# A helical minibinder against the copper chaperone PCu(A)C

The surface this binder covers on PCu(A)C, a copper chaperone from Erythrobacteraceae, combines methionine-rich strands with loops that offer small side chains and exposed backbone. The binder has 63 residues. Its first helix lies along one loop, and its second crosses the strands.

Target sequence: MNFARFAGLALLAAALPLAGCTGGNAPSETSADKSETGLEVTDARLVLPAVSGNPGAVYFNVENKGDRNVAIRSASVKGASSAMMHEMAEWDGEMVMGEMGPPMLQPGDKVSFEPGGKHVMAFDLDSSLVAGGKTELTLTIAGGKSVTAEADIKGPGDER

Starting binder: MTEAERLARIADLRRRLRETRAYLRDVKRRLRAAGGTDPTIIDEKAITIIYVFQVEDQLAEVL

The predicted pose of the binder on its target:
């Protein structure tokens, strides 16, 4: 154990309660990759179907924290062969299902994909997608850039 | 698609339709038991109805 530099750090030896070590070594590193799209995705989760072979339902929230308008052109889910954004009908006694067009987000806008509203259907789910696991949701914007978020995998009986 | 592949697809879709319809009956039963207003069960019902329609459409395409 050879810290002979200790003597060579006599200046720094006054610093071995070394003031340099004391202050500032608590960086929280967050690898949020929103800078290219400006989008921030939270609470992403995939709810597995109760019937094998049916699609899963993906829910999340997204905010445009950038300074430009963004249109979400498509969504994809790791372990699904395809995915589609859908919007469910209003509650008035009639169910209307439709593929939704790309939502547009101005700076500061938020869009919710939550039960009773918007969702992503994920088709042909790989059998490795199991409740309690994780997958990835990717949103691709007009212009081709994308943001990826971790999504929790939930069973059909779990809280959505 | 070969005829064997088509028949296997039809069988799979018929199973999915039968099971999804059974699940929808269960969801409706649970919604009634919860008083008809549970928003999570309402959403589950709506999604399950969508799955029934999708399987019906896929089946119509291959029949």
């Amino acid at each position: 154990m050879n810290f002979a530099r200790f003597a060579g750090l006599a200046l720094l030896a006054a610093a071995l309660p070394l003031a340099g070590c004391t202050g500032g070594n608590a960086p929280s590193e967050t690898s949020a990759d929103k800078s290219e799209t400006g989008l921030e995705v939270t609470d992403a989760r995939l709810v597995l179907p109760a019937v094998s072979g049916n699609p899963g339902a993906v829910y999340f929230n997204v905010e445009n924290k950038g300074d430009r308008n963004v249109a979400i052109r498509s969504a994809s889910v790791k372990g699904a062969s395809s995915a589609m954004m859908h919007e469910m009908a209003e509650w008035d006694g009639e169910m209307v299902m439709g593929e939704m067009g790309p939502p547009m987000l101005q700076p500061g806008d938020k869009v919710s994909f939550e039960p009773g509203g918007k969702h992503v259907m994920a088709f042909d789910l790989d059998s490795s997608l199991v409740a309690g696991g994780k997958t990835e949701l990717t949103l691709t914007i007009a212009g081709g850039k994308s943001v990826t978020a971790e999504a929790d995998i939930k069973g059909p009986g779990d809280e959505r | 698609m070969t005829e064997a592949e088509r028949l296997a697809r039809i069988a799979d879709l018929r199973r999915r339709l039968r099971e999804t319809r059974a699940y929808l009956r269960d969801v409706k039963r649970r919604l009634r038991a919860a008083g008809g207003t549970d928003p999570t069960i309402i959403d589950e019902k709506a999604i399950t109805i969508i799955y029934v329609f999708q399987v019906e459409d896929q089946l119509a395409e291959v029949l």

All structures and binding effects here are computed, and only experiments could confirm them. Each mutant is built on the best design so far and compared with it. Swaps always name binder residues.

## Glu19→Ala + Ile47→Val

Glu19, on the first helix, rests against target Val51, and Ile47, on the second, against target Met88. The mutant ranks far lower, with no reliable pose. Both swaps trim a contacting side chain, so either could be responsible.

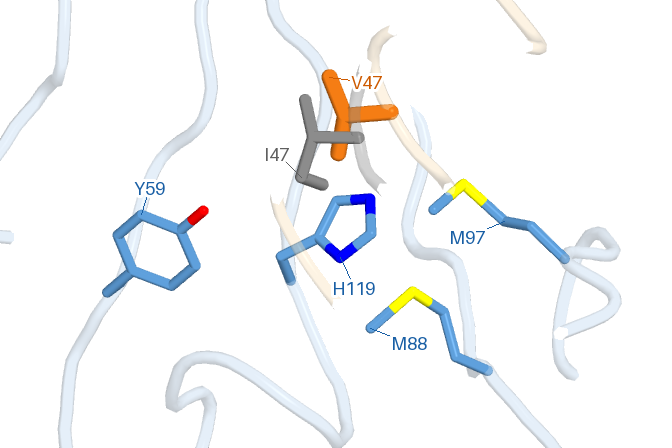
Ile47→Val near target Tyr59, Met88, Met97 and His119, with the old side chain gray, the new one orange and target residues blue. Here and below, any dashes link polar atoms that lie close in one sampled model; some don't hold up in repeat predictions, and the text doesn't count them.

## Ile50→Glu

Ile50 sits on the second helix among target Met88, Met97 and Met121. The modelled interaction gets weaker, and the binder's placement becomes uncertain. In this setting, a carboxylate probably loses hydrophobic contact without finding polar partners to compensate.

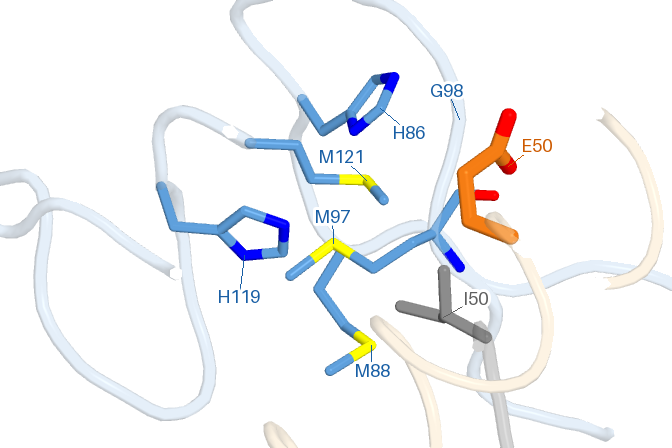
Ile50→Glu beside target Met88, Met97 and Met121.

## Arg16→Ser + Ile47→Thr

Arg16, on the first helix, lies over target Val51 and Gly53 and hydrogen-bonds to Asn54 and the Gly53 backbone. Ile47 touches target Met88. The modelled interface deteriorates sharply, leaving no dependable pose. Serine lacks arginine's reach and threonine is less hydrophobic than isoleucine, so both may contribute.

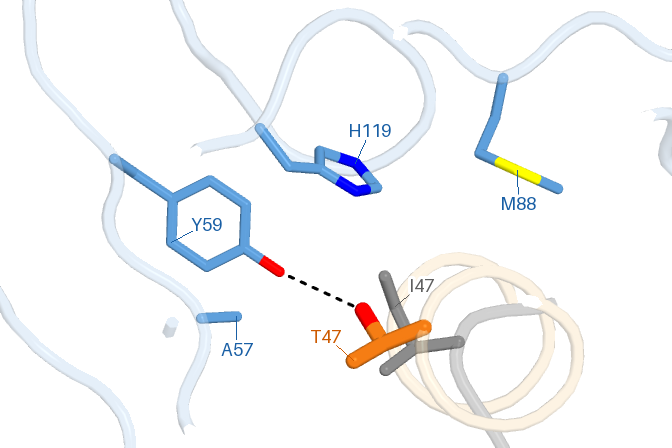
Ile47→Thr near target Tyr59, Met88 and His119.

## Glu19→Tyr + Glu44→His

Glu19 contacts target Val51, while Glu44, on the second helix, only grazes target Pro156 and Arg160. This pair ranks far lower and cannot be placed confidently. Losing two negative charges may matter, but the contacts don't settle it.

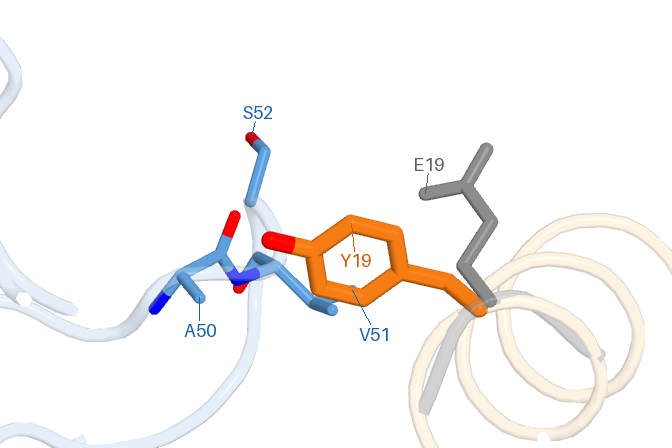
Glu19→Tyr, overlaid on the earlier pose, beside target Ala50, Val51 and Ser52.

## Ala46→Val + Val55→His

On the second helix, Ala46 meets target Met95 and Val55 brushes target Asn54. The modelled interaction gets much weaker, and no clear pose emerges. Valine's branching suits a helix less well than alanine, though the histidine could equally be the cause.

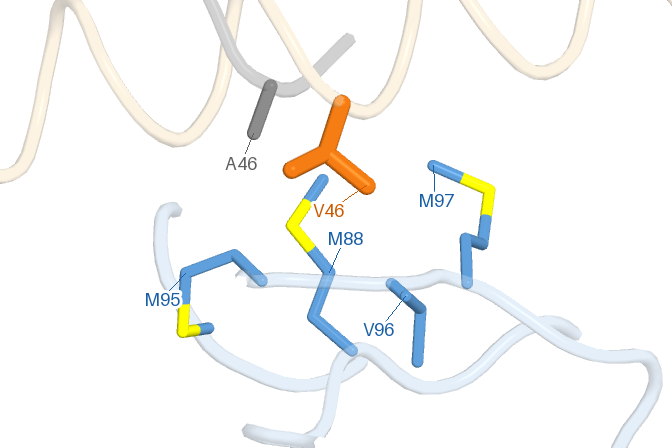
Ala46→Val near target Met88, Met95 and Met97.

## Ile47→His

Ile47's partner is target Met88. With histidine here, the design ranks lower and the pose shifts. His47 touches target Ala57, Met97 and Met121 and hydrogen-bonds to His119, but binder Arg15 and Arg16 lose their backbone bonds to target Ser52 and Gly53. Here the local gain seems to cost the first helix some of its hold.

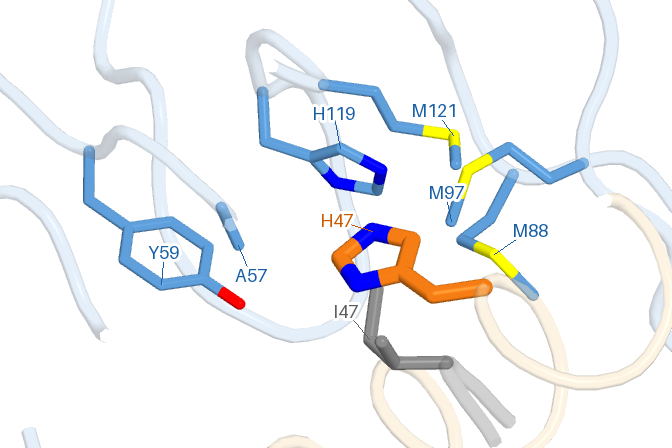
Ile47→His among target Ala57, Met97, His119 and Met121.

## Tyr51→Trp

Tyr51, on the second helix, leans on target Asn54, Pro55 and Met121 and hydrogen-bonds to the Pro55 backbone. The modelled interface deteriorates, with no trustworthy pose. The larger ring may fit poorly or be unable to keep that bond.

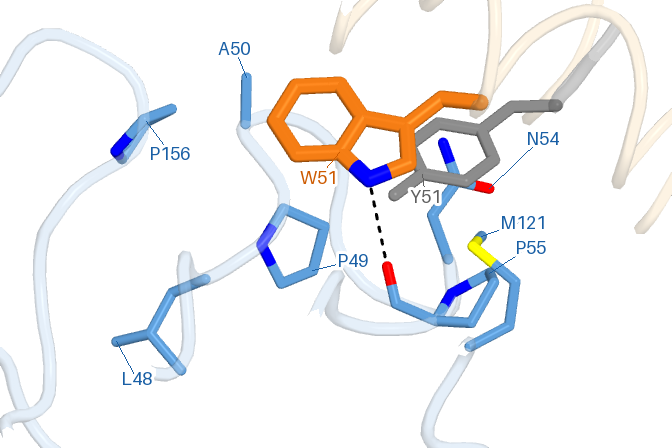
Tyr51→Trp near target Asn54, Pro55 and Met121.

## Asp43→Pro + Tyr51→Leu

Asp43, on the second helix, touches target Pro115 and hydrogen-bonds to Tyr59 and the Gly116 backbone. Tyr51 bonds to the target's Pro55 backbone. The mutant ranks lower and its pose is unresolved. Neither new side chain can hydrogen-bond, and proline may also distort the helix.

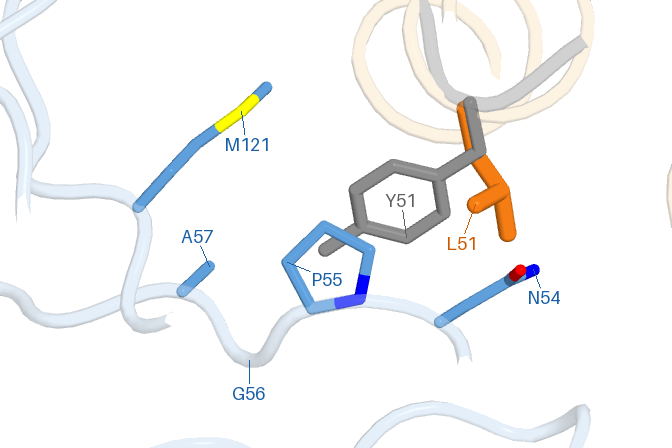
Tyr51→Leu, overlaid on the earlier pose, near target Asn54, Pro55 and Met121.

## Ala46→Met

Ala46 lies against target Met95. The ranking is essentially unchanged, so the starting design stays. Met46 reaches target Met97 in a shifted pose, where binder Asp43 gains a hydrogen bond to target His119 while Arg15 and Arg16 lose theirs to the loop. Gains and losses appear to cancel.

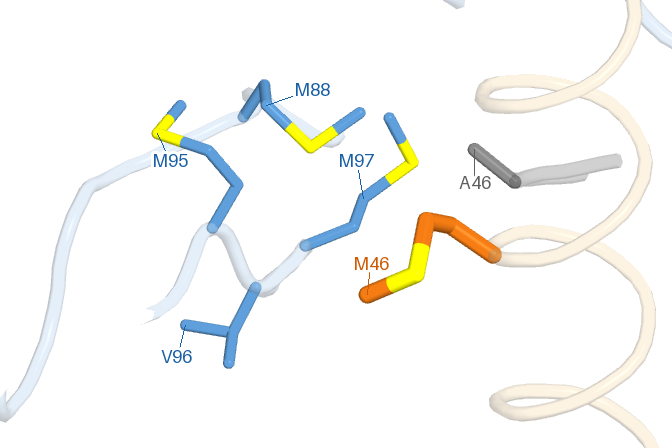
Ala46→Met near target Met88, Met95 and Met97.

## Tyr51→Gln

Tyr51 spans target Asn54, Pro55 and Met121. The modelled interaction gets stronger, making this the best design so far. Gln51 gives up Met121 but keeps the loop contacts and the Pro55 backbone bond, which suggests that a slim polar side chain suffices. Binder Ile47 moves from target Met88 to Met121, and binder Glu44 forms a salt bridge with target Arg160.

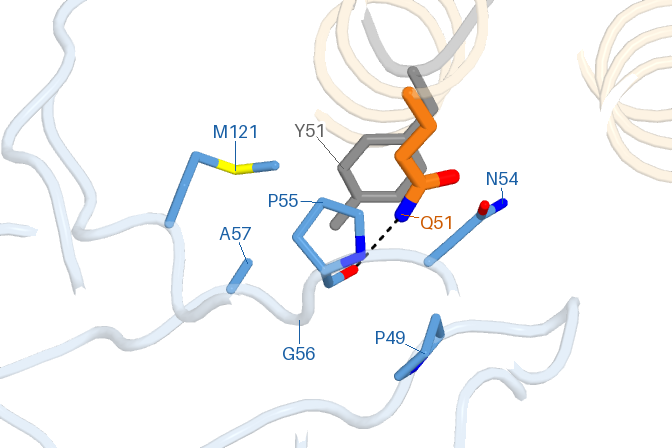
Tyr51→Gln beside target Asn54, Pro55 and Met121.

## Glu19→Asp

In the Gln51 design, Glu19 still touches target Val51. The modelled interface holds about level, and the swap is not kept. Asp19 preserves both contact and charge, so the extra methylene seems dispensable.

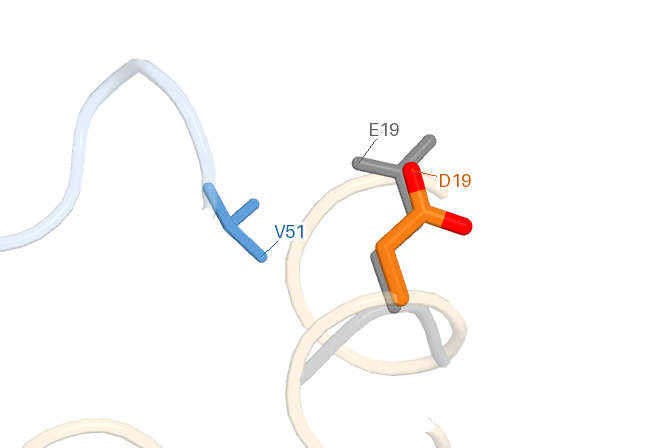
Glu19→Asp against target Val51.

## Ala46→Phe + Ile50→Glu

Ala46 now contacts target Met88 and Met97, and Ile50 contacts Met97 and Met121. The modelled interface improves greatly, and both swaps are carried forward.

Phe46 covers target Met88, Pro115 and Gly116. Glu50 lies along target Met88, Met97 and His119 and hydrogen-bonds to Tyr59 and the Gly116 backbone, the partners binder Asp43 had at the start. The glutamate that ranked lower on its own now has polar partners, perhaps because Gln51 and Phe46 let the helix sit differently.

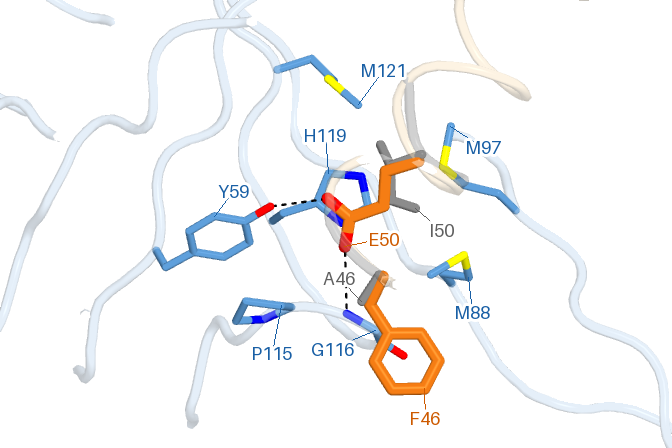
Ala46→Phe + Ile50→Glu near target Tyr59, Met88, Pro115 and Gly116, with the old binder overlaid on the new pose.

## Arg16→His + Asp43→Tyr

Arg16 bonds to target Gly53 and Asn54, while Asp43 now touches target Pro115 and forms a salt bridge with Arg160. The mutant ranks far lower, without a credible pose. Polar links on both helices are probably lost, and their shares can't be separated.

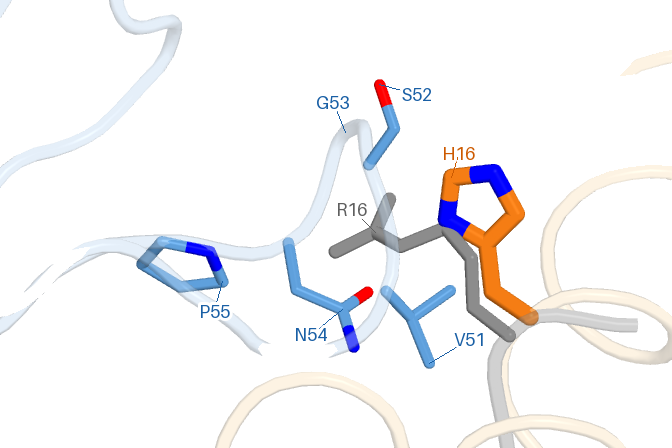
Arg16→His beside target Val51, Gly53 and Asn54.

## Glu44→Ile + Gln54→Glu

On the second helix, Glu44 meets target Gly157, and Gln54 rests on target Pro55 and Phe123. The ranking hardly moves, and neither swap is retained. Ile44 only skims target Pro156 and Gly157, while Glu54 keeps both partners, plausibly because it shares glutamine's shape.

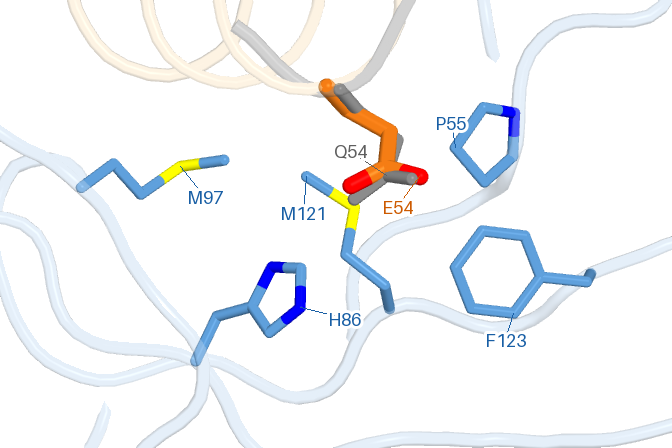
Gln54→Glu near target Pro55 and Phe123.

## Phe46→Ala

Phe46 contacts target Met88, Pro115 and Gly116. With alanine restored, the modelled interaction gets weaker, so phenylalanine stays. Ala46 reaches only Met88. This single swap shows that the ring contributes alongside Glu50, probably by covering Pro115 and Gly116.

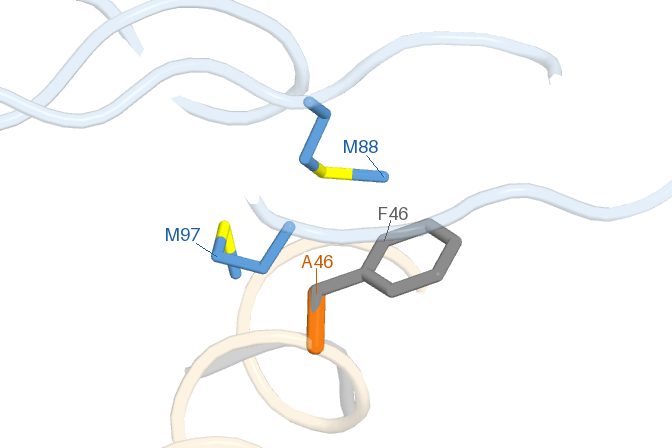
Phe46→Ala near target Met88 and Met97, with the old binder overlaid on the new pose.

## Ala22→Glu + Ile47→His

Ala22, on the first helix, has no lasting target contact. Ile47 by now sits against target Val47, Tyr59 and Pro115. The mutant ranks higher, and both swaps are kept.

His47 touches target Val47 and Pro156 and hydrogen-bonds to Tyr59 and the Leu48 backbone, although binder Arg15 loses its bond to target Ser52. Histidine faces different neighbours than it did in the starting design, which may explain the different result. Glu22 makes no steady contact, but an indirect contribution can't be excluded.

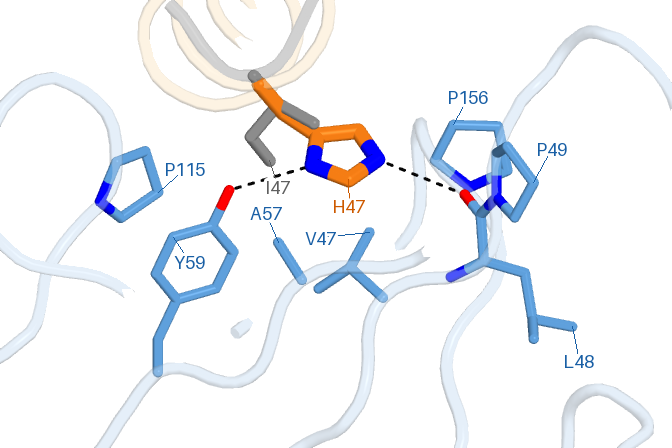
Ile47→His among target Val47, Leu48, Tyr59 and Pro156.

## The design with Ala22→Glu + Ala46→Phe + Ile47→His + Ile50→Glu + Tyr51→Gln

This is the best design overall. It ranks far higher than the start, and its interface is confidently predicted.

Final binder: MTEAERLARIADLRRRLRETREYLRDVKRRLRAAGGTDPTIIDEKFHTIEQVFQVEDQLAEVL

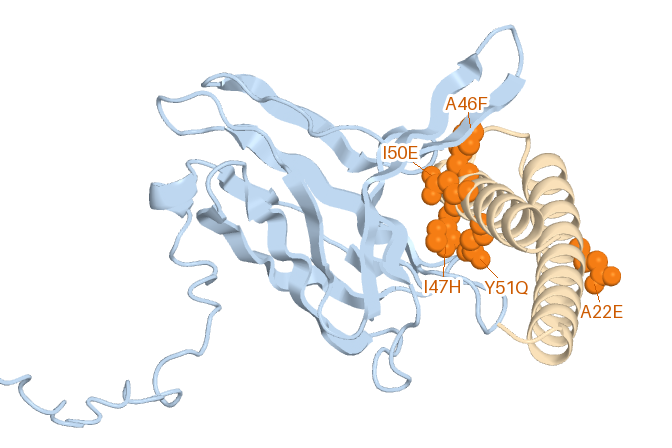
The final complex, with the target pale blue, the binder pale orange and the changed side chains as orange spheres.

The predictions favor a binder that holds both loop and strands. On the first helix, Arg16 and Thr20 hydrogen-bond to target Asn54, while Glu19 and Tyr23 cover target Val51 and Ala50. Aspartate serves about equally at binder position 19.

On the second helix, they favor an aromatic ring at 46, joined by Ile49 and Phe53 over target Met88. Polar side chains complete the interface: His47 and Glu50 bond to target Tyr59 and nearby backbone, and the slim Gln51 ends up bonding to target Asn54. Position 54 accepts glutamine or glutamate against target Pro55 and Phe123.

The predictions argue against tryptophan at 51, and against introducing Glu50 or His47 without the accompanying swaps. Replacing Arg16 or Asp43 also looks risky, though each was changed only as part of a pair. Polar groups among these methionines seem to pay off only when the pose offers suitable hydrogen bonds and preserves the hold on the loop.